# Swapping side chains in a minibinder

Our target is an HTH asnC-type domain-containing protein from Pseudomonadota.

Target sequence: MDKRDRTLLDLLQQDGRATNASLAQAIHMAEAPTWRRVRRLESLGAIRGYRAVVDPAALGYEVTAFVHVRFDSHDPALQQAFEAGVQEIPQVLWCHNVSGATDFLLCVVARNLREYGELISARIRALRGVTSIESSFSLKAVKENGAVPAA

Starting minibinder: SLTTQEFVARLRPMLPDFNEEQLKIAVSYLQQLLAHVRREGAPPEDIEAVERLLREAQRYLAEVQAQ

Every structure and outcome here is computed, with no affinity actually measured.

## The binder's loop and its flanking helices

We begin with two swaps in the binder, Phe18Leu and Glu40Lys. Phe18, in the loop, rests against target Arg114, while Glu40, on helix 2, just grazes target Lys140. This mutant is predicted to bind worse, so the starting design remains our parent, the best design so far. There is no reliable pose to inspect. Losing the ring may hurt, as may bringing two lysines together, but we cannot separate the effects.

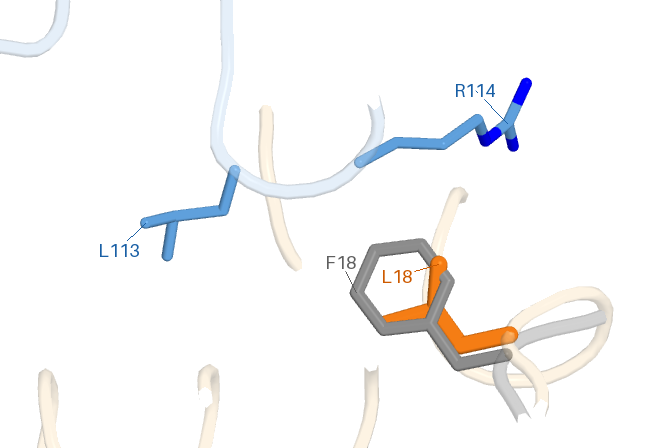
Phe18Leu beside target Leu113 and Arg114, with the old side chain gray, the new one orange and target residues blue. The close-ups each come from a single predicted structure, whose polar contacts are dashed; only those that persist from model to model count as bonds in the text.

Now take Phe7Arg with Ile25Leu. Phe7, on helix 1, hardly reaches target Leu113, and Ile25, on helix 2, sits against target Tyr116 and Ile120. Predicted affinity increases, and this mutant becomes the parent.

Arg7 lies along target Leu139 and hydrogen-bonds to its backbone, while Leu25 nestles among target Leu113, Tyr116 and Phe137. Elsewhere, binder Arg10 adds packing against target Glu62, and binder Glu40 gains a salt bridge to target Lys140, although binder Gln22 and Tyr29 let go of target Gly117 and Leu139, respectively. The benefit could come from the backbone bond, a better hydrophobic fit, or both.

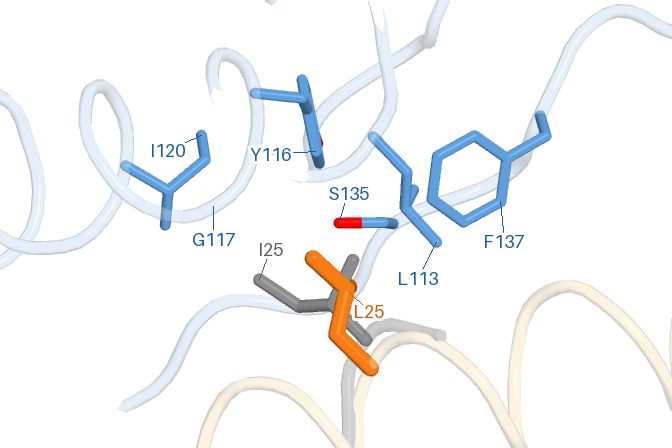
Ile25Leu among target Leu113, Tyr116, Ile120 and Phe137.

## The charged contacts

Glu21Asp shortens a helix 2 side chain that forms a salt bridge with target Arg125. Predicted binding is essentially unchanged, and we keep the parent. Asp21 finds no lasting partner on the target, which suggests the bridge contributes little, as often happens when charges are exposed to water.

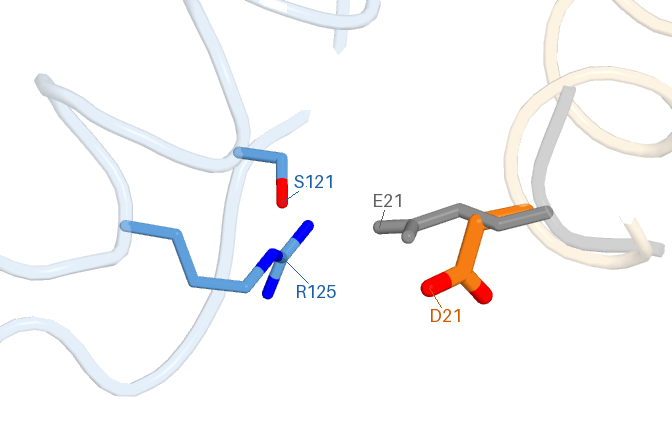
Glu21Asp near target Ser121 and Arg125.

What about Arg10Tyr, on helix 1? The arginine both leans on target Glu62 and pairs with its charge. The modelled interaction gets weaker, so the parent stays. Tyrosine still touches that glutamate but cannot form a salt bridge, so here the charge seems to matter.

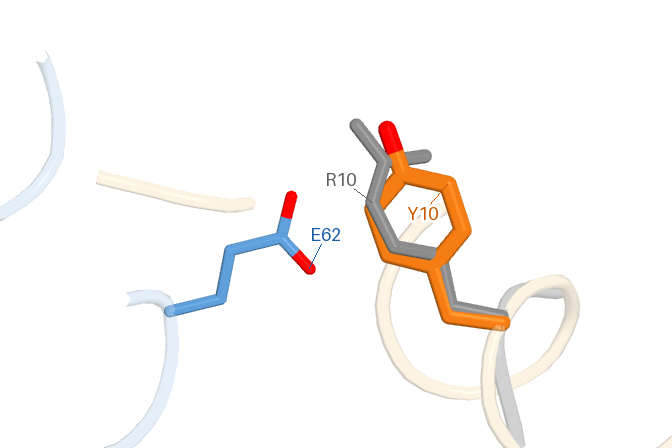
Arg10Tyr next to target Glu62.

## Helix 2 and the surface around target Phe137 and Leu139

Next come Tyr29His and Gln32Phe together. Tyr29 lies against target Leu113 and Phe137, and Gln32 hydrogen-bonds to the backbone of target Ser135 and Phe137. The mutant comes out far behind in the prediction and is dropped. Its placement is uncertain, so we can only reason from chemistry: histidine offers less hydrophobic surface, and phenylalanine cannot replace an amide's hydrogen bonds to a strand.

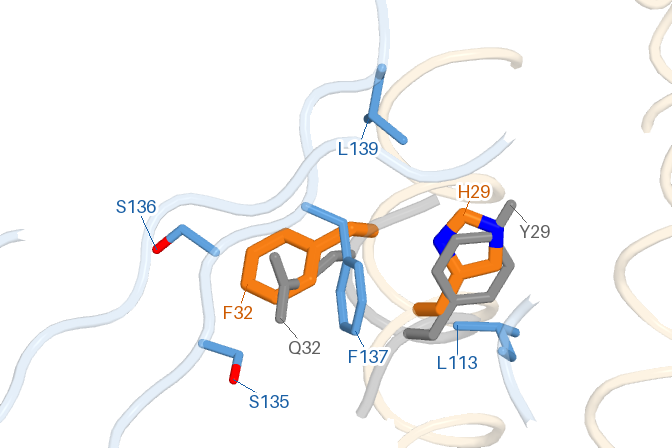
Tyr29His and Gln32Phe with target Leu113, Ser135, Phe137 and Leu139.

Suppose we pair Gln32Phe with Phe18Asp, replacing both the glutamine on the target's strand and the ring on target Arg114. Predicted affinity decreases sharply, and the parent stands. Again no trustworthy pose emerges. Gln32Phe is common to both large setbacks, which makes it a suspect, but neither mutant isolates it.

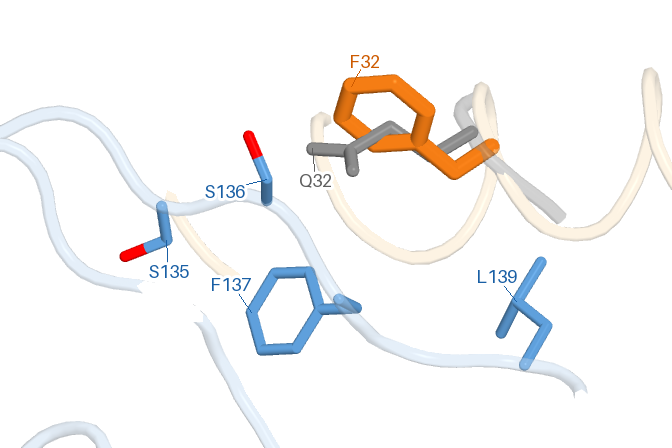
Gln32Phe alongside target Ser135, Ser136, Phe137 and Leu139.

One position along, Leu33Trp replaces a leucine that packs against target Leu139. This swap is predicted to diminish binding greatly, and we leave it behind. For all its size, tryptophan only brushes that target leucine, and binder Arg7 loses both its packing and its backbone bond there. The bulky ring probably crowds the arginine out.

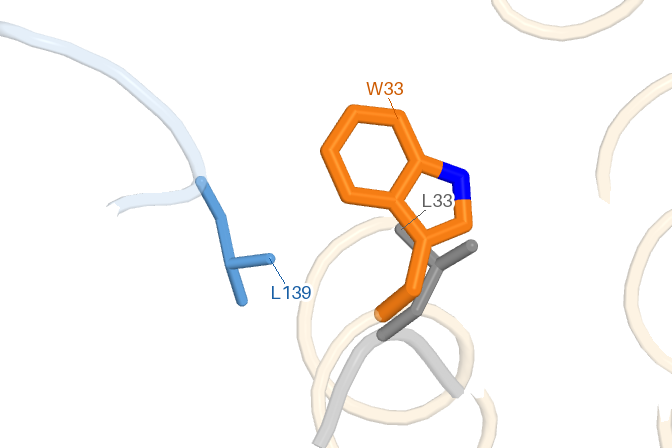
Leu33Trp beside target Leu139.

Another mutant combines Gln22Met with Leu33Tyr. In the parent, Gln22 skims target Arg114 and Glu118, while Leu33 rests on target Leu139. The pair is predicted to bind worse, so neither swap is kept. Met22 settles against target Arg114 and Gly117, and Tyr33 still meets target Leu139, but binder Arg7 again loses its hold there. That loss may outweigh the added packing.

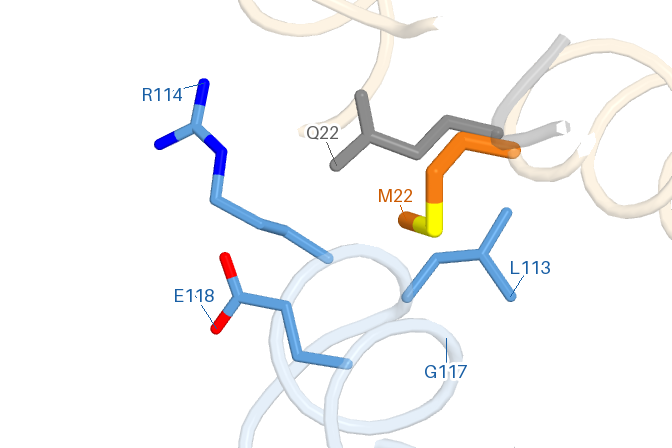
Gln22Met with target Leu113, Arg114, Gly117 and Glu118.

Consider Tyr29Leu, which exchanges the ring lying on target Leu113 and Phe137 for an aliphatic side chain. It comes out behind in the prediction and is set aside. Leucine keeps both partners, and binder Phe18 gains contact with target Leu113. However, binder Leu25 comes off target Phe137, and binder Arg7 and Leu33 stop packing against target Leu139. The tyrosine apparently helps seat its neighbours.

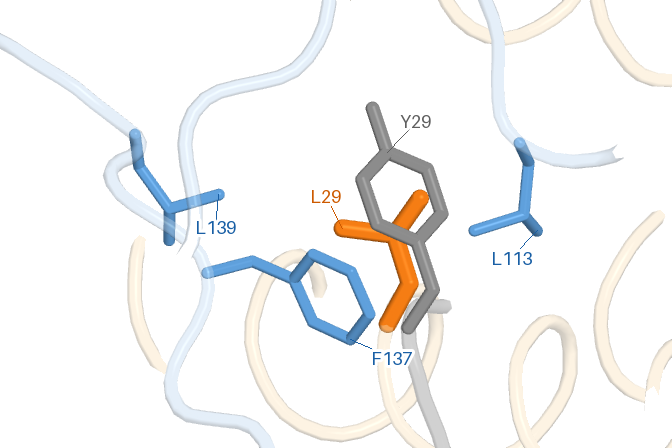
Tyr29Leu near target Leu113, Phe137 and Leu139.

Here is Leu33Tyr by itself, again replacing the leucine that meets target Leu139. The modelled interaction gets much weaker, and we stay with the parent. Tyrosine maintains that contact, but binder Arg7 loses its backbone bond and packing, just as with tryptophan. Large rings here seem incompatible with the arginine's position. The setback is milder with Gln22Met present, so methionine appears to offer some compensation.

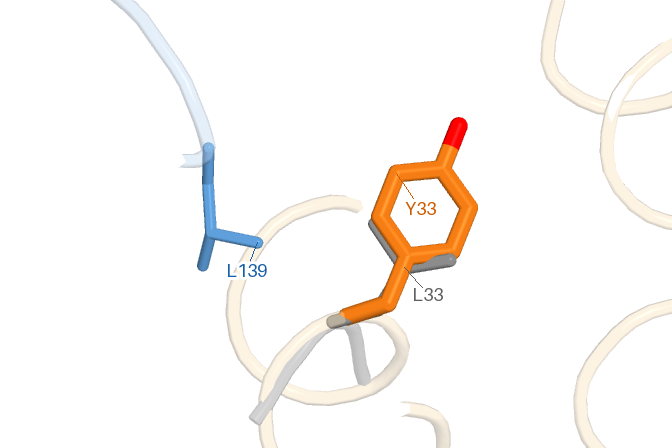
Leu33Tyr next to target Leu139.

## Around target Arg114 and Lys140

We turn to Met14Glu with His36Phe. Met14, on helix 1, contacts target Asn112 and Arg114; His36, on helix 2, contacts target Leu139 and Lys140. Together they are predicted to boost binding, giving us a new parent. Glu14 trades the methionine's packing for a salt bridge to target Arg114, while Phe36 keeps the histidine's partners with a more hydrophobic ring. Charge pairing and nonpolar packing could each explain the gain.

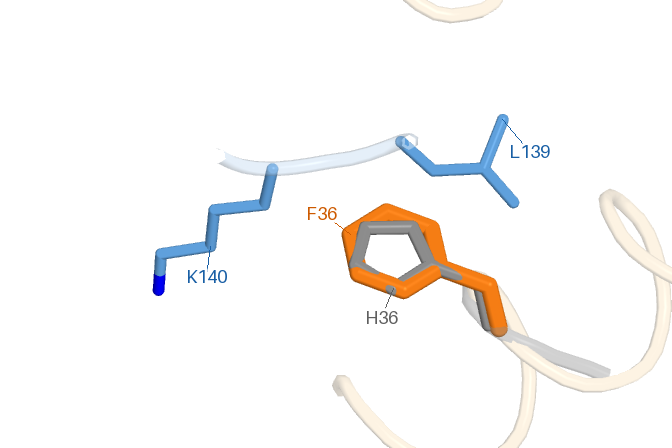
His36Phe beside target Leu139 and Lys140.

Gln22Leu revisits the glutamine that only lightly touches target Arg114 and Glu118. The mutant comes out ahead in the prediction and takes over as parent. Leucine fits against target Arg114 and Gly117, and binder Glu21 gains a hydrogen bond to target Ser121. Glycine leaves room on a helix surface, and a nonpolar side chain plausibly fills it, which agrees with what we see for methionine.

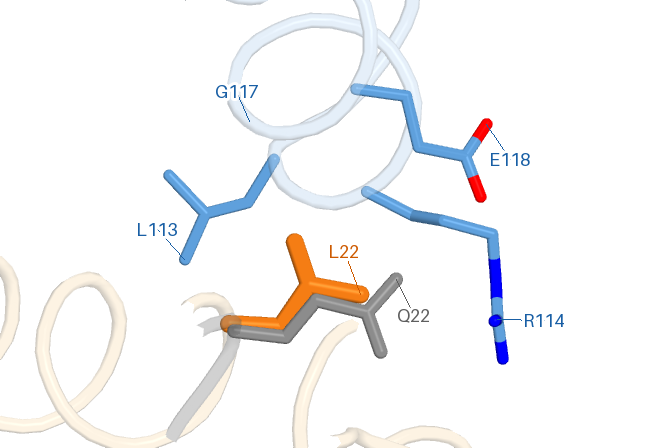
Gln22Leu with target Leu113, Arg114, Gly117 and Glu118.

## Around target Leu113

Now we combine Arg7Phe, which restores the starting residue, with Glu21Asp. Arg7 holds target Leu139 through packing and a backbone bond, and Glu21 hydrogen-bonds to target Ser121. Predicted affinity decreases steeply, so we discard the pair. Phe7 lies against target Leu113 instead, and Asp21 has no stable contact. Since Glu21Asp alone makes little difference in an earlier parent, losing the arginine is the likelier cause, although Glu21 now has a different partner.

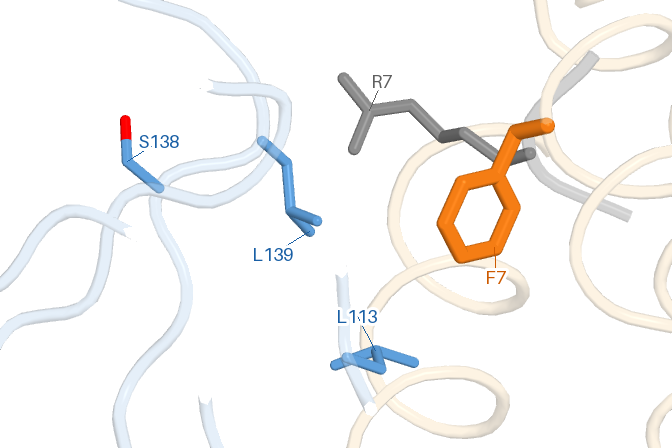
Arg7Phe with target Leu113, Ser138 and Leu139.

What happens with Ala26Phe, on helix 2, where alanine scarcely contacts target Leu113? The mutant is predicted to bind far worse, and the parent remains. The ring does pack against that leucine, and binder Tyr29 gains contact with target Leu139 as binder Leu33 loses it. These contacts alone do not explain so large a drop; perhaps the bulk disturbs how the helix sits.

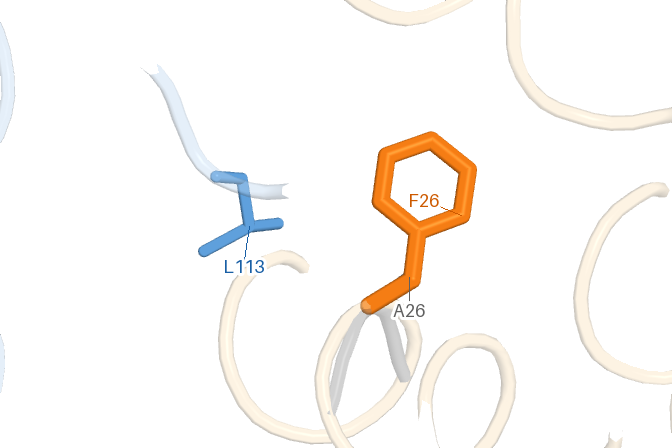
Ala26Phe beside target Leu113.

Phe18Tyr adds a hydroxyl to the loop ring resting on target Arg114. The prediction puts it about level with the parent, which we retain. Tyrosine preserves the packing and adds a hydrogen bond to that arginine's backbone. The new bond may only repay the cost of taking the hydroxyl out of water.

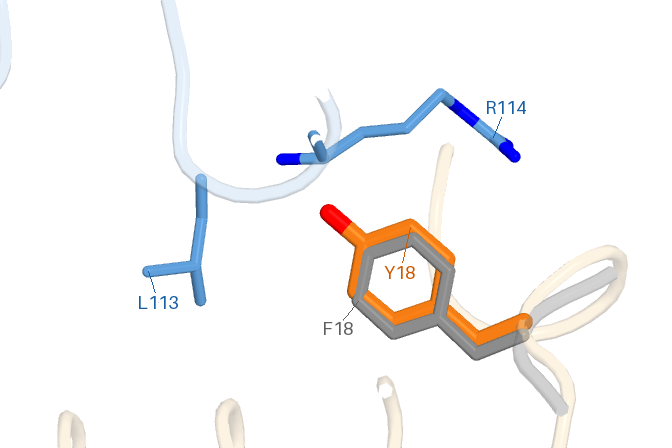
Phe18Tyr near target Leu113 and Arg114.

## The target loop from Ser138 to Lys140

Take Arg7Pro with Glu40Arg. Arg7 lies on target Leu139 and bonds to its backbone, while Glu40 forms a salt bridge with target Lys140. The modelled interaction gets far weaker, and neither swap carries forward. Without a dependable pose, the reasons are tentative. Proline cannot reproduce the arginine's bond and may distort helix 1, while Arg40 would put a positive charge near the target's lysine.

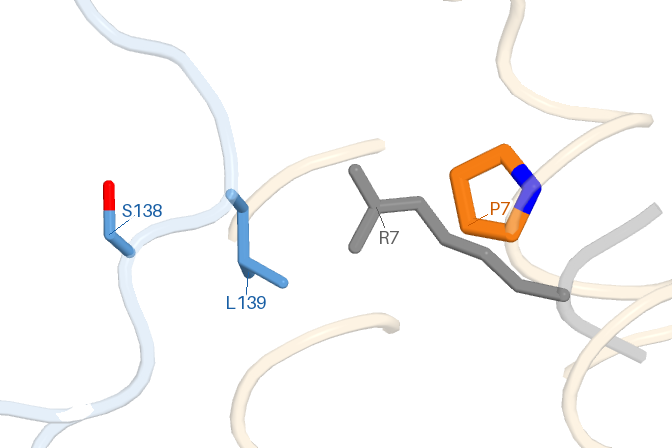
Arg7Pro, laid onto the parent's pose, near target Ser138 and Leu139.

With Leu33Val, we shorten the side chain sitting against target Leu139. Predicted affinity holds roughly steady, and the parent is kept. Valine still reaches the same partner, so this position seems to accept a smaller aliphatic residue much more readily than a large ring.

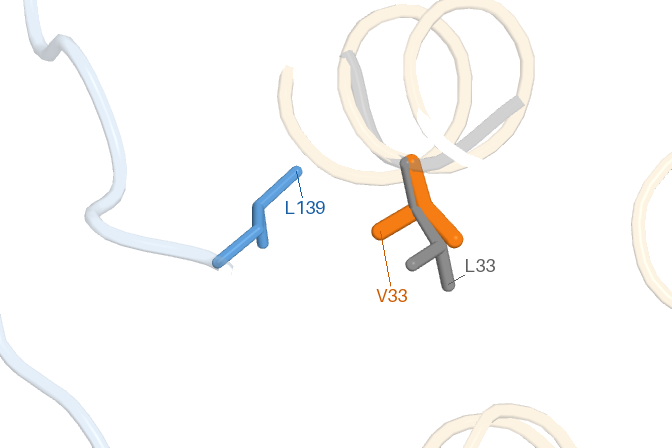
Leu33Val next to target Leu139.

## The whole interface

The best design overall carries Phe7Arg, Met14Glu, Gln22Leu, Ile25Leu and His36Phe, and it is predicted to bind far better than the starting minibinder.

Final sequence: SLTTQERVARLRPELPDFNEELLKLAVSYLQQLLAFVRREGAPPEDIEAVERLLREAQRYLAEVQAQ

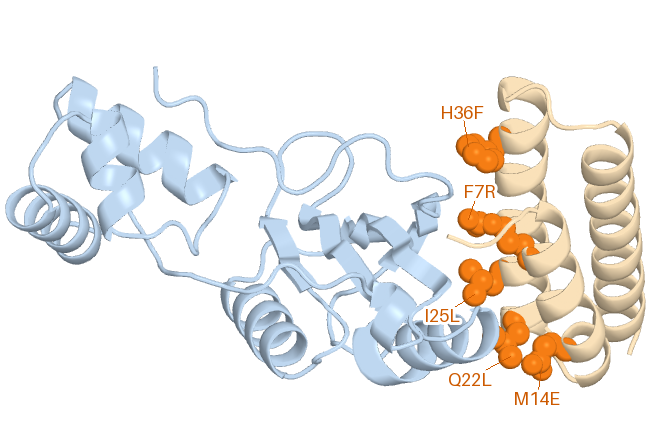
The final complex, with the target pale blue, the binder pale orange and side chains that differ from the start as orange spheres.

So what does this target want? The predictions favor a largely nonpolar centre, with binder Leu11, Leu25 and Tyr29 around target Leu113, and the latter two also on target Phe137. Tyrosine does better than leucine at 29. Beside them, they favor leucine at 22, over target Gly117, and accept either phenylalanine or tyrosine at 18, against target Arg114.

At target Leu139, they favor an arginine at binder position 7 that reaches the backbone, with a compact leucine or valine at 33. Binder Phe36 covers the same target loop, and binder Gln32 bonds to the adjoining strand. Around this centre, opposite charges pair up: binder Arg10, Glu14 and Glu40 meet target Glu62, Arg114 and Lys140, respectively. Remember that the evidence for positions 7, 14, 25, 32, 36 and 40 comes from paired swaps, and Leu11 is never varied.

The predictions argue against large rings at 26 and 33 and against losing the charge at 10. More tentatively, they discourage replacing Arg7 or Gln32, or making position 40 positive. Above all, they favor added packing that leaves the neighbouring contacts intact.